# Mutating a minibinder against an Aliidongia DUF4440 protein

The target is a DUF4440 domain-containing protein from Aliidongia.

Target sequence: MRASLVKLACLLSGFAWAAGTAAAASPADADHLIAEAKPMIDKANKDWLPAMERQDAKELAVPYAANGIFLTATGESFVGRAAIERLYQDRFAKARVLDGELIEDGLTAQGPLIYEWGHARIDSEQAGQRSTRAGAYLTVWRREPDGVWRIIRNLTF

Starting binder sequence: MKLKDLNKKERKQVFKAIMILIVLVFPEDEEIDDKTLKKLKKLGKKQGEKFMEEYENKKDKPDMTFKDVFKYLIKKFIEFAEKELKK

Structure prediction before any mutation:
């Protein structure tokens, strides 16, 4: 059964082709990819807290690919940019963001993708009660045909 | 951060989280229904635990950064997938 799942994932992705071409990019190629993506990644990360404080669900969803997937620390999955926007709308209906921070700890290129890891914190208020949530995040970025780097996968834990 | 700064439980969680991410990258732009998504998450969790145990059992295991863990797990998953495709 587990072997069938790996075969399914590989067939869906064209894995035999990808595995043959999945060799790490040269250091120069990786540096070029990171240099191209980093301004867009940095902008998305910089814009994150202001958008949270304005409760702007649409702006928070903009960095995601149309078919991007967000995985919460509790194991919930949100498939697609529209579903991710709706997640933020629902959160803002229940609680008000007071403050927070997002710290990128690093980036690495692997093939055509950039993997980001970091930590985030959000202070919120719900029904007069304040709380803090903090944790690690992992993000996968891909350059789309329009030249924009977008989040295809995001996981918090 | 380095793996030696984490206890064994925390290292397992890091391996599982990164492996779930890696497994979900493989479908790329394919539409993934709920059933397949749940199966892929379970696969990532299981392989992450197995690769963590493999790493922990190495005689002279290196202390790895997060970047090193990404590279290590991508390599391990490609090897695993190649074996599964041959079956």
């Amino acid at each position: 059964m587990r072997a069938s799942l790996v075969k399914l994932a590989c067939l869906l992705s064209g894995f035999a082709w990808a595995a043959g071409t999945a060799a790490a990019a040269s250091p120069a190629d990786a540096d070029h990819l990171i240099a191209e993506a980093k301004p867009m990644i940095d902008k998305a990360n910089k814009d994150w807290l202001p958008a949270m404080e304005r409760q702007d669900a649409k702006e928070l969803a903009v960095p995601y690919a149309a078919n991007g997937i967000f995985l919460t620390a509790t194991g919930e999955s949100f498939v697609g940019r529209a579903a991710i926007e709706r997640l933020y709308q629902d959160r803002f209906a229940k609680a008000r963001v007071l403050d927070g921070e997002l710290i990128e700890d690093g980036l690495t290129a692997q093939g055509p993708l950039i993997y980001e890891w970091g930590h985030a914190r959000i202070d919120s208020e719900q029904a007069g009660q304040r709380s803090t949530r903090a944790g690690a995040y992992l993000t996968v970025w891909r350059r789309e045909p329009d030249g924009v780097w977008r989040i295809i996968r995001n996981l918090t834990f | 951060m380095k793996l030696k700064d984490l206890n064994k439980k925390e290292r397992k969680q890091v391996f599982k989280a990164i492996m779930i991410l890696i497994v979900l990258v493989f479908p790329e732009d394919e539409e993934i229904d709920d059933k397949t998504l749940k199966k892929l998450k379970k696969l990532g969790k299981k392989q992450g635990e197995k690769f963590m145990e493999e790493y922990e059992n190495k005689k002279d295991k290196p202390d790895m950064t997060f970047k090193d863990v990404f590279k290590y797990l991508i390599k391990k998953f490609i090897e695993f997938a190649e074996k599964e495709l041959k079956k």

Every structure here, and every gain, loss or tie, is a computed estimate rather than a measurement.

## Q13W and I18L

What happens when the binder's first helix takes Q13W and I18L? In the starting design, our initial template, Q13 touches target F157 and I18 touches target L138. The variant scores far below the template. It has no reliable predicted placement, so there are no new contacts to explain why.

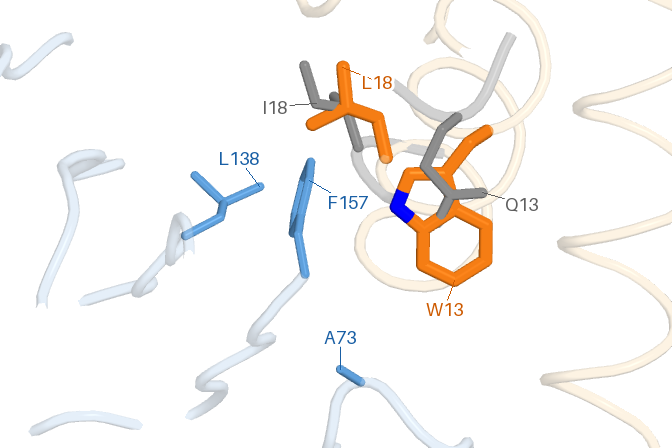
Q13W and I18L near target A73, L138 and F157, with old side chains gray, new ones orange and target residues blue. These views use one predicted model apiece and draw its polar contacts as dashes; the description keeps to bonds found in a majority of the models.

## I20P and F80M

How does the binder respond to I20P and F80M? I20, in helix 1, rests against target L155, and F80, in helix 3, against target V6. The pair is expected to hurt badly, and the binding mode becomes uncertain. Proline lacks the backbone NH that helices rely on, making it a likely culprit, though F80M may contribute.

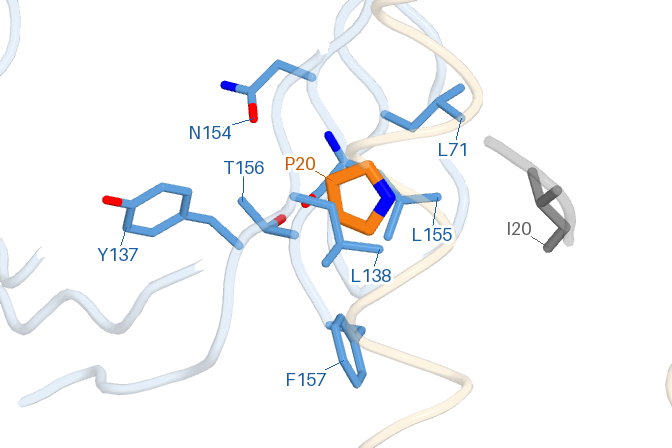
I20P overlaid on the earlier design's pose, near target L71, L138 and L155.

## F26L and E82L

Does leucine suit binder positions 26 and 82? F26, in helix 1, contacts target S13 and hydrogen-bonds to it through the backbone, while E82, in helix 3, meets target F15. This variant is inferior by the score. L26 turns to target L8 and L12, and L82 only grazes S13. The binder shifts and its E28 loses a backbone hydrogen bond to target R153, so the new packing may not repay the lost bonds.

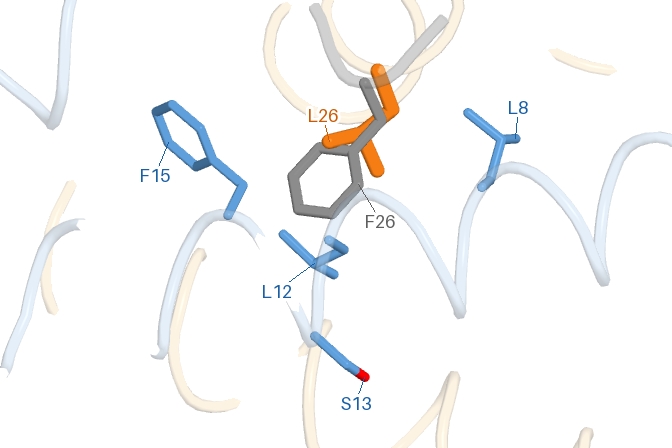
F26L beside target L8, L12, S13 and F15.

## F26D and P27F

What about F26D and P27F, at the end of helix 1? F26 lies against target S13, and P27 just brushes target L12 and S13. The variant scores above the template and replaces it.

D26 hydrogen-bonds to S13, including its backbone, while F27 makes only faint contact with target L8, L12 and R153. Binder Q13 and A17 move from target F157 to A73. A carboxylate suits a serine's hydrogen-bond donors, and removing proline may free the backbone, but the credit cannot be divided.

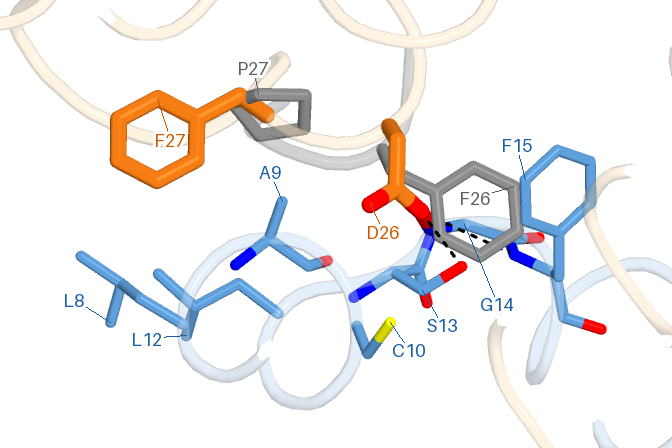
F26D and P27F with target L8, L12, S13 and F15.

## A17K and F66L

What follows from lengthening one side chain and shortening another? Binder A17, in helix 1, touches target A73 and L155, and F66, in helix 3, touches target W117, A136 and F157. The score is about level, and the template stays. In a shifted pose, K17 hydrogen-bonds to the A73 backbone and lies along L155 and F157, while L66 gives up A136. Gains and losses may cancel.

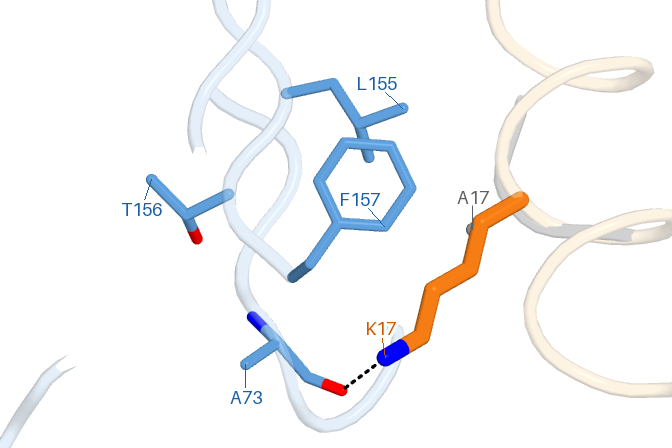
A17K near target A73, L155 and F157.

## Q13F and V14I

How do larger hydrophobic residues fare at positions 13 and 14 of binder helix 1? Q13 now contacts target A73, and V14 contacts target F157. The variant is far inferior by the score, with no dependable pose. As with Q13W, an aromatic ring might crowd this spot, but neither was tested alone.

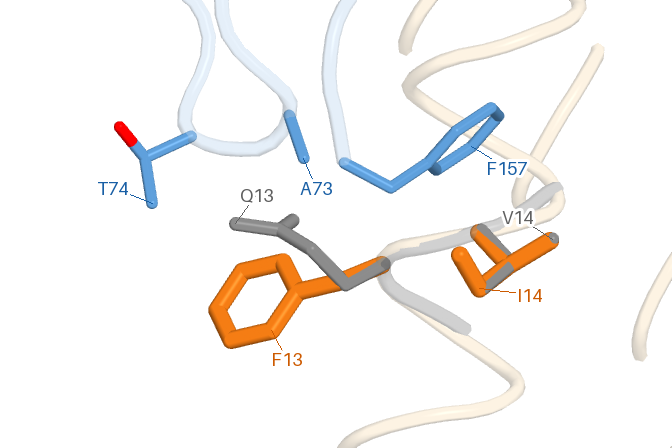
Q13F and V14I overlaid on the earlier design's pose, by target A73, T74 and F157.

## E28K and F70E

What does redistributing charge do? The binder's loop residue E28 forms a salt bridge with target R142, and F70, in helix 3, sits on target Y115, W117 and L138. These mutations are expected to hurt severely, and the binder cannot be placed with confidence. Chemistry suggests two causes: lysine would repel R142, and glutamate would put a charge on a hydrophobic patch.

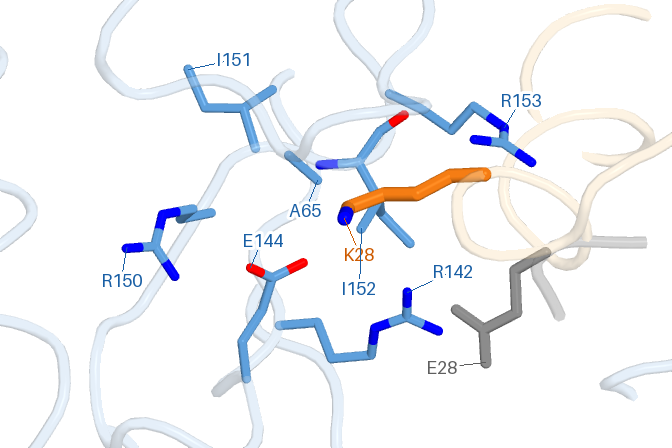
E28K overlaid on the earlier design's pose, near target R142, I152 and R153.

## E28Q and L37R

How does a neutral amide at 28 do alongside arginine at 37? Binder E28 pairs with target R142, while L37, in helix 2, skims target S77 and V79. The variant scores below the template. Q28 hydrogen-bonds to R142 and contacts target L113 and I152, and R37 leans on V79. These contacts look reasonable and do not explain the drop.

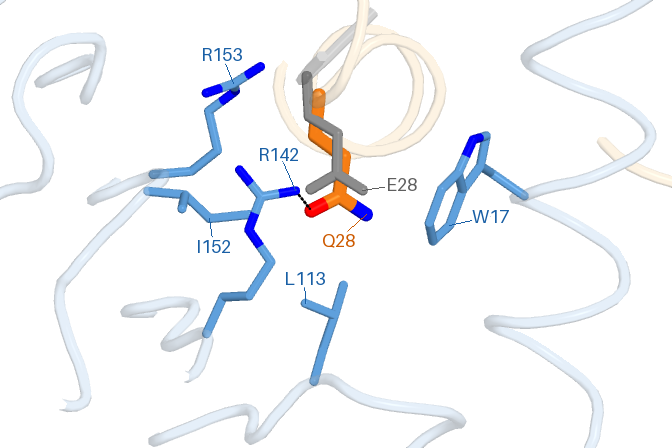
Q28, from E28Q, among target L113, R142 and I152.

## D29V and F66L

What if F66L comes with D29V instead? The binder's loop residue D29 has no consistent target partner, and F66 touches target W117, A136 and F157. The effect is roughly neutral, so neither mutation is kept. V29 makes a backbone hydrogen bond to target N67, and L66 again retains W117 and F157. Two ties with F66L suggest that leucine is adequate here.

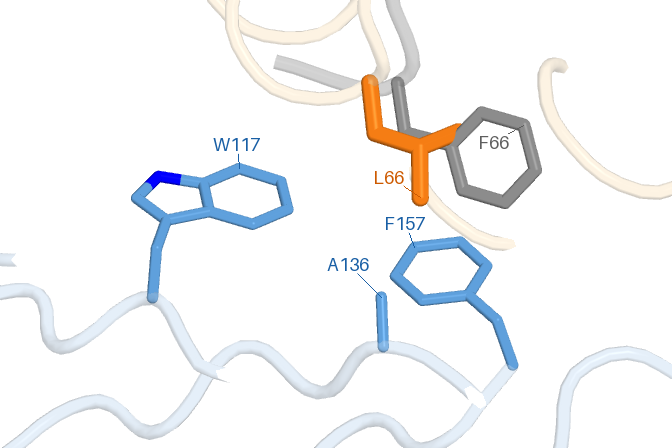
F66L against target W117, A136 and F157.

## V25A and I78F

What comes of trimming helix 1 and adding bulk to helix 3? Binder V25 touches target V140 and R153, while I78 has no stable contact. The variant scores about the same as the template, which stays. A25 keeps only V140, and F78 reaches target L5 and Q110. The pose moves and the salt bridge from binder E28 to target R142 disappears, perhaps offsetting the added packing.

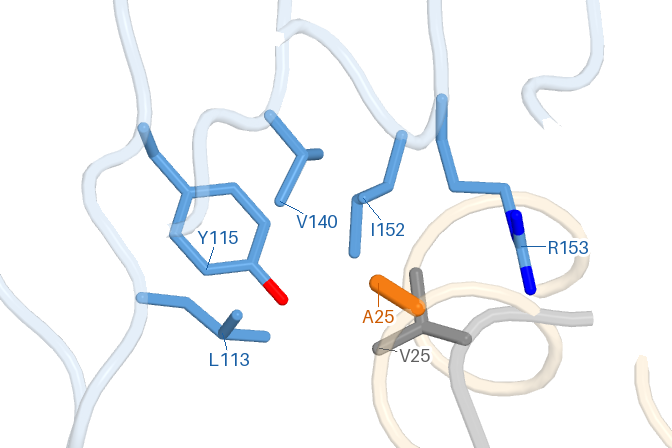
V25A near target Y115, V140 and R153.

## L21Y and D26N

How does helix 1 take L21Y and D26N? Binder L21 nestles among target L71, L138, V140, R153 and L155, and D26 hydrogen-bonds to target S13. The result is far inferior by the score. Y21 loses V140 and picks up target N154, while N26 loses the S13 bonds. As the binder shifts, its F66 and F70 both leave target W117. Tyrosine may be too large for this site, though the lost hydrogen bonds could matter too.

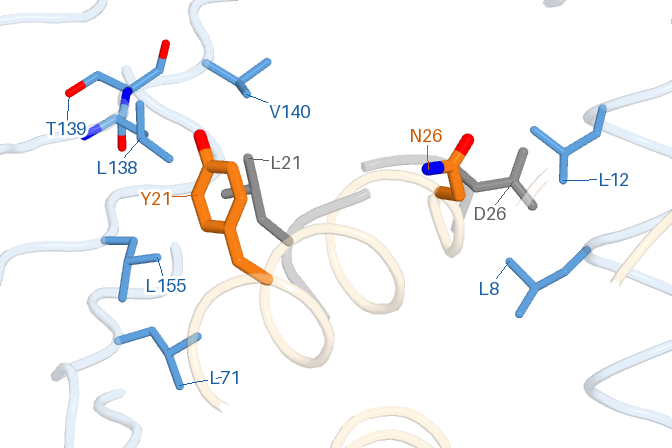
L21Y and D26N with target L8, L12, L71, L138, V140 and L155.

## E28L and L43R

What happens with leucine at 28 and arginine at 43? Binder E28 forms its salt bridge with target R142, and L43, in helix 2, touches target V6. The variant falls far below the template in score. In the altered pose, L28 reaches only target I152 and R43 finds no lasting partner. Giving up both R142 and V6 for so little is a plausible cause.

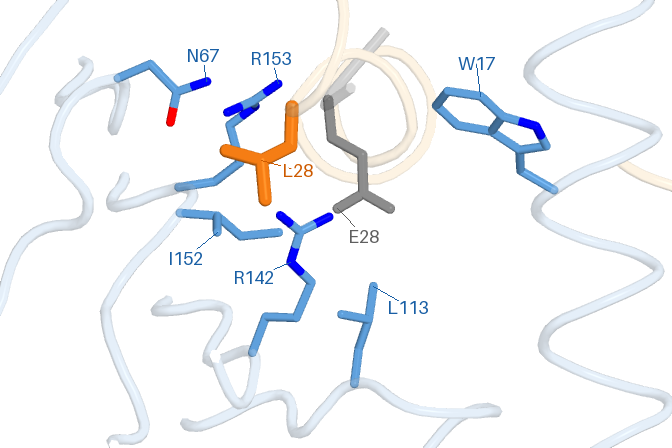
E28L near target L113, R142 and I152.

## A17L and E28M

And methionine at 28, with leucine at 17? Binder A17 touches target A73 and L155, and E28 pairs with target R142. This variant is superior by the score and becomes the template.

L17 keeps its partners and adds target L71, and M28 lies against target L113, R142 and I152. The pose shifts: binder E30 gains a salt bridge to target K7, while binder L21 and L24 leave L71. Leucine may fill space that alanine left open, and flexible methionine may suit the nonpolar surface around the arginine. Q28 reached the same residues, however, so those contacts alone do not account for the gain.

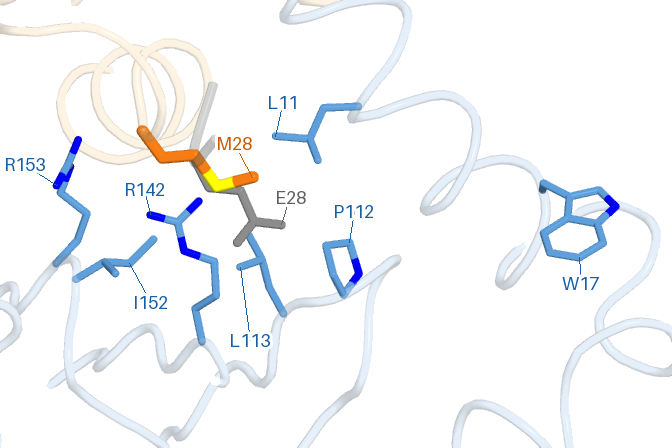
E28M beside target L113, R142 and I152.

## D26Y and K67G

What do tyrosine at 26 and glycine at 67 do? In the new template, binder D26 contacts target K7 and L8 and hydrogen-bonds to the L8 backbone. K67, in helix 3, lies on target W117. The pair is expected to hurt. Y26 touches only target L11, G67 hardly reaches W117, and binder F70 loses W117 too. The missing hydrogen bond and thinner cover on the tryptophan are both possible reasons.

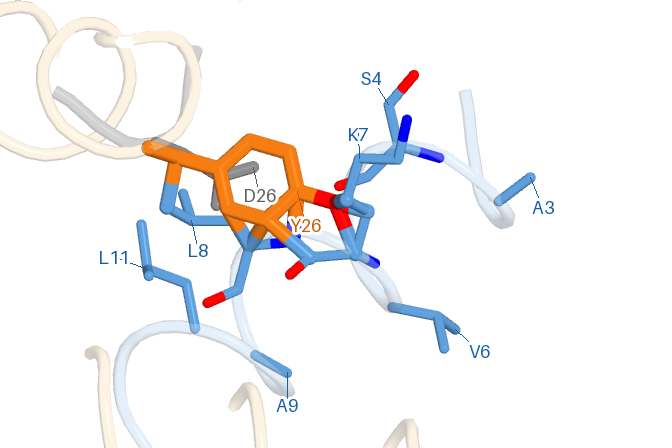
D26Y near target K7, L8 and L11.

## L17I and F80V

How do beta-branched residues fare at binder positions 17 and 80? L17 spans target L71, A73 and L155, and F80 rests on target L5. The variant scores far below the template. The pose changes, with I17 retaining only A73 and V80 making no sustained contact. Both residues are less favorable in helices than leucine, and both appear to lack the reach of those they replace.

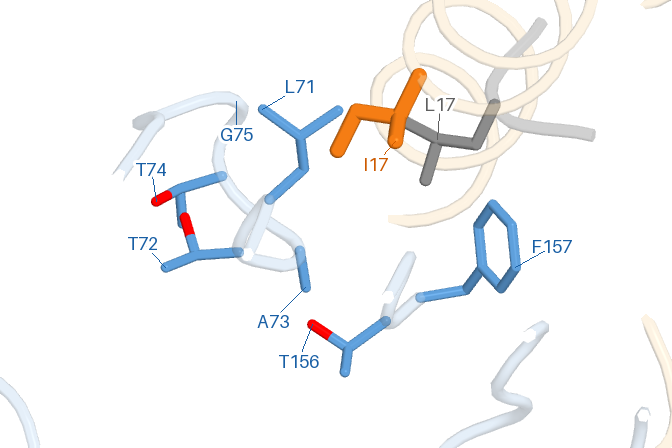
L17I near target L71, A73 and F157.

## The resulting design

The best design overall carries A17L, F26D, P27F and E28M. It scores above the starting binder, and its interface is predicted with confidence.

Final binder sequence: MKLKDLNKKERKQVFKLIMILIVLVDFMDEEIDDKTLKKLKKLGKKQGEKFMEEYENKKDKPDMTFKDVFKYLIKKFIEFAEKELKK

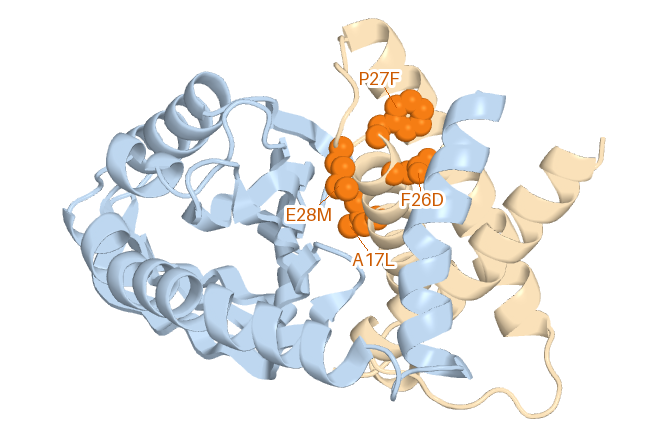
The whole final complex, with the target pale blue, the binder pale orange and side chains that differ from the start as orange spheres.

## What this target wants from a binder

The predictions favor hydrophobic side chains along the target's strands. On binder helix 1, L17, L21 and V25 cover target L71, L138, V140 and L155. On helix 3, F66 and F70 cover the patch around target Y115 and W117, with leucine apparently tolerated at 66. Binder F80 and its neighbors meet the target helix around L5.

Around the end of helix 1, the predictions favor a mixture: a hydrogen-bonding aspartate at 26, phenylalanine at 27, and methionine at 28 against target L113, R142 and I152. Binder D29 and E30 supply acidic partners for target R142 and K7.

They disfavor variants with aromatics at 13, proline at 20, tyrosine at 21, a charge at 70, lysine or leucine at 28, or isoleucine at 17, and those that replace D26. Every mutation was tested with a partner, so each of these preferences is an inference.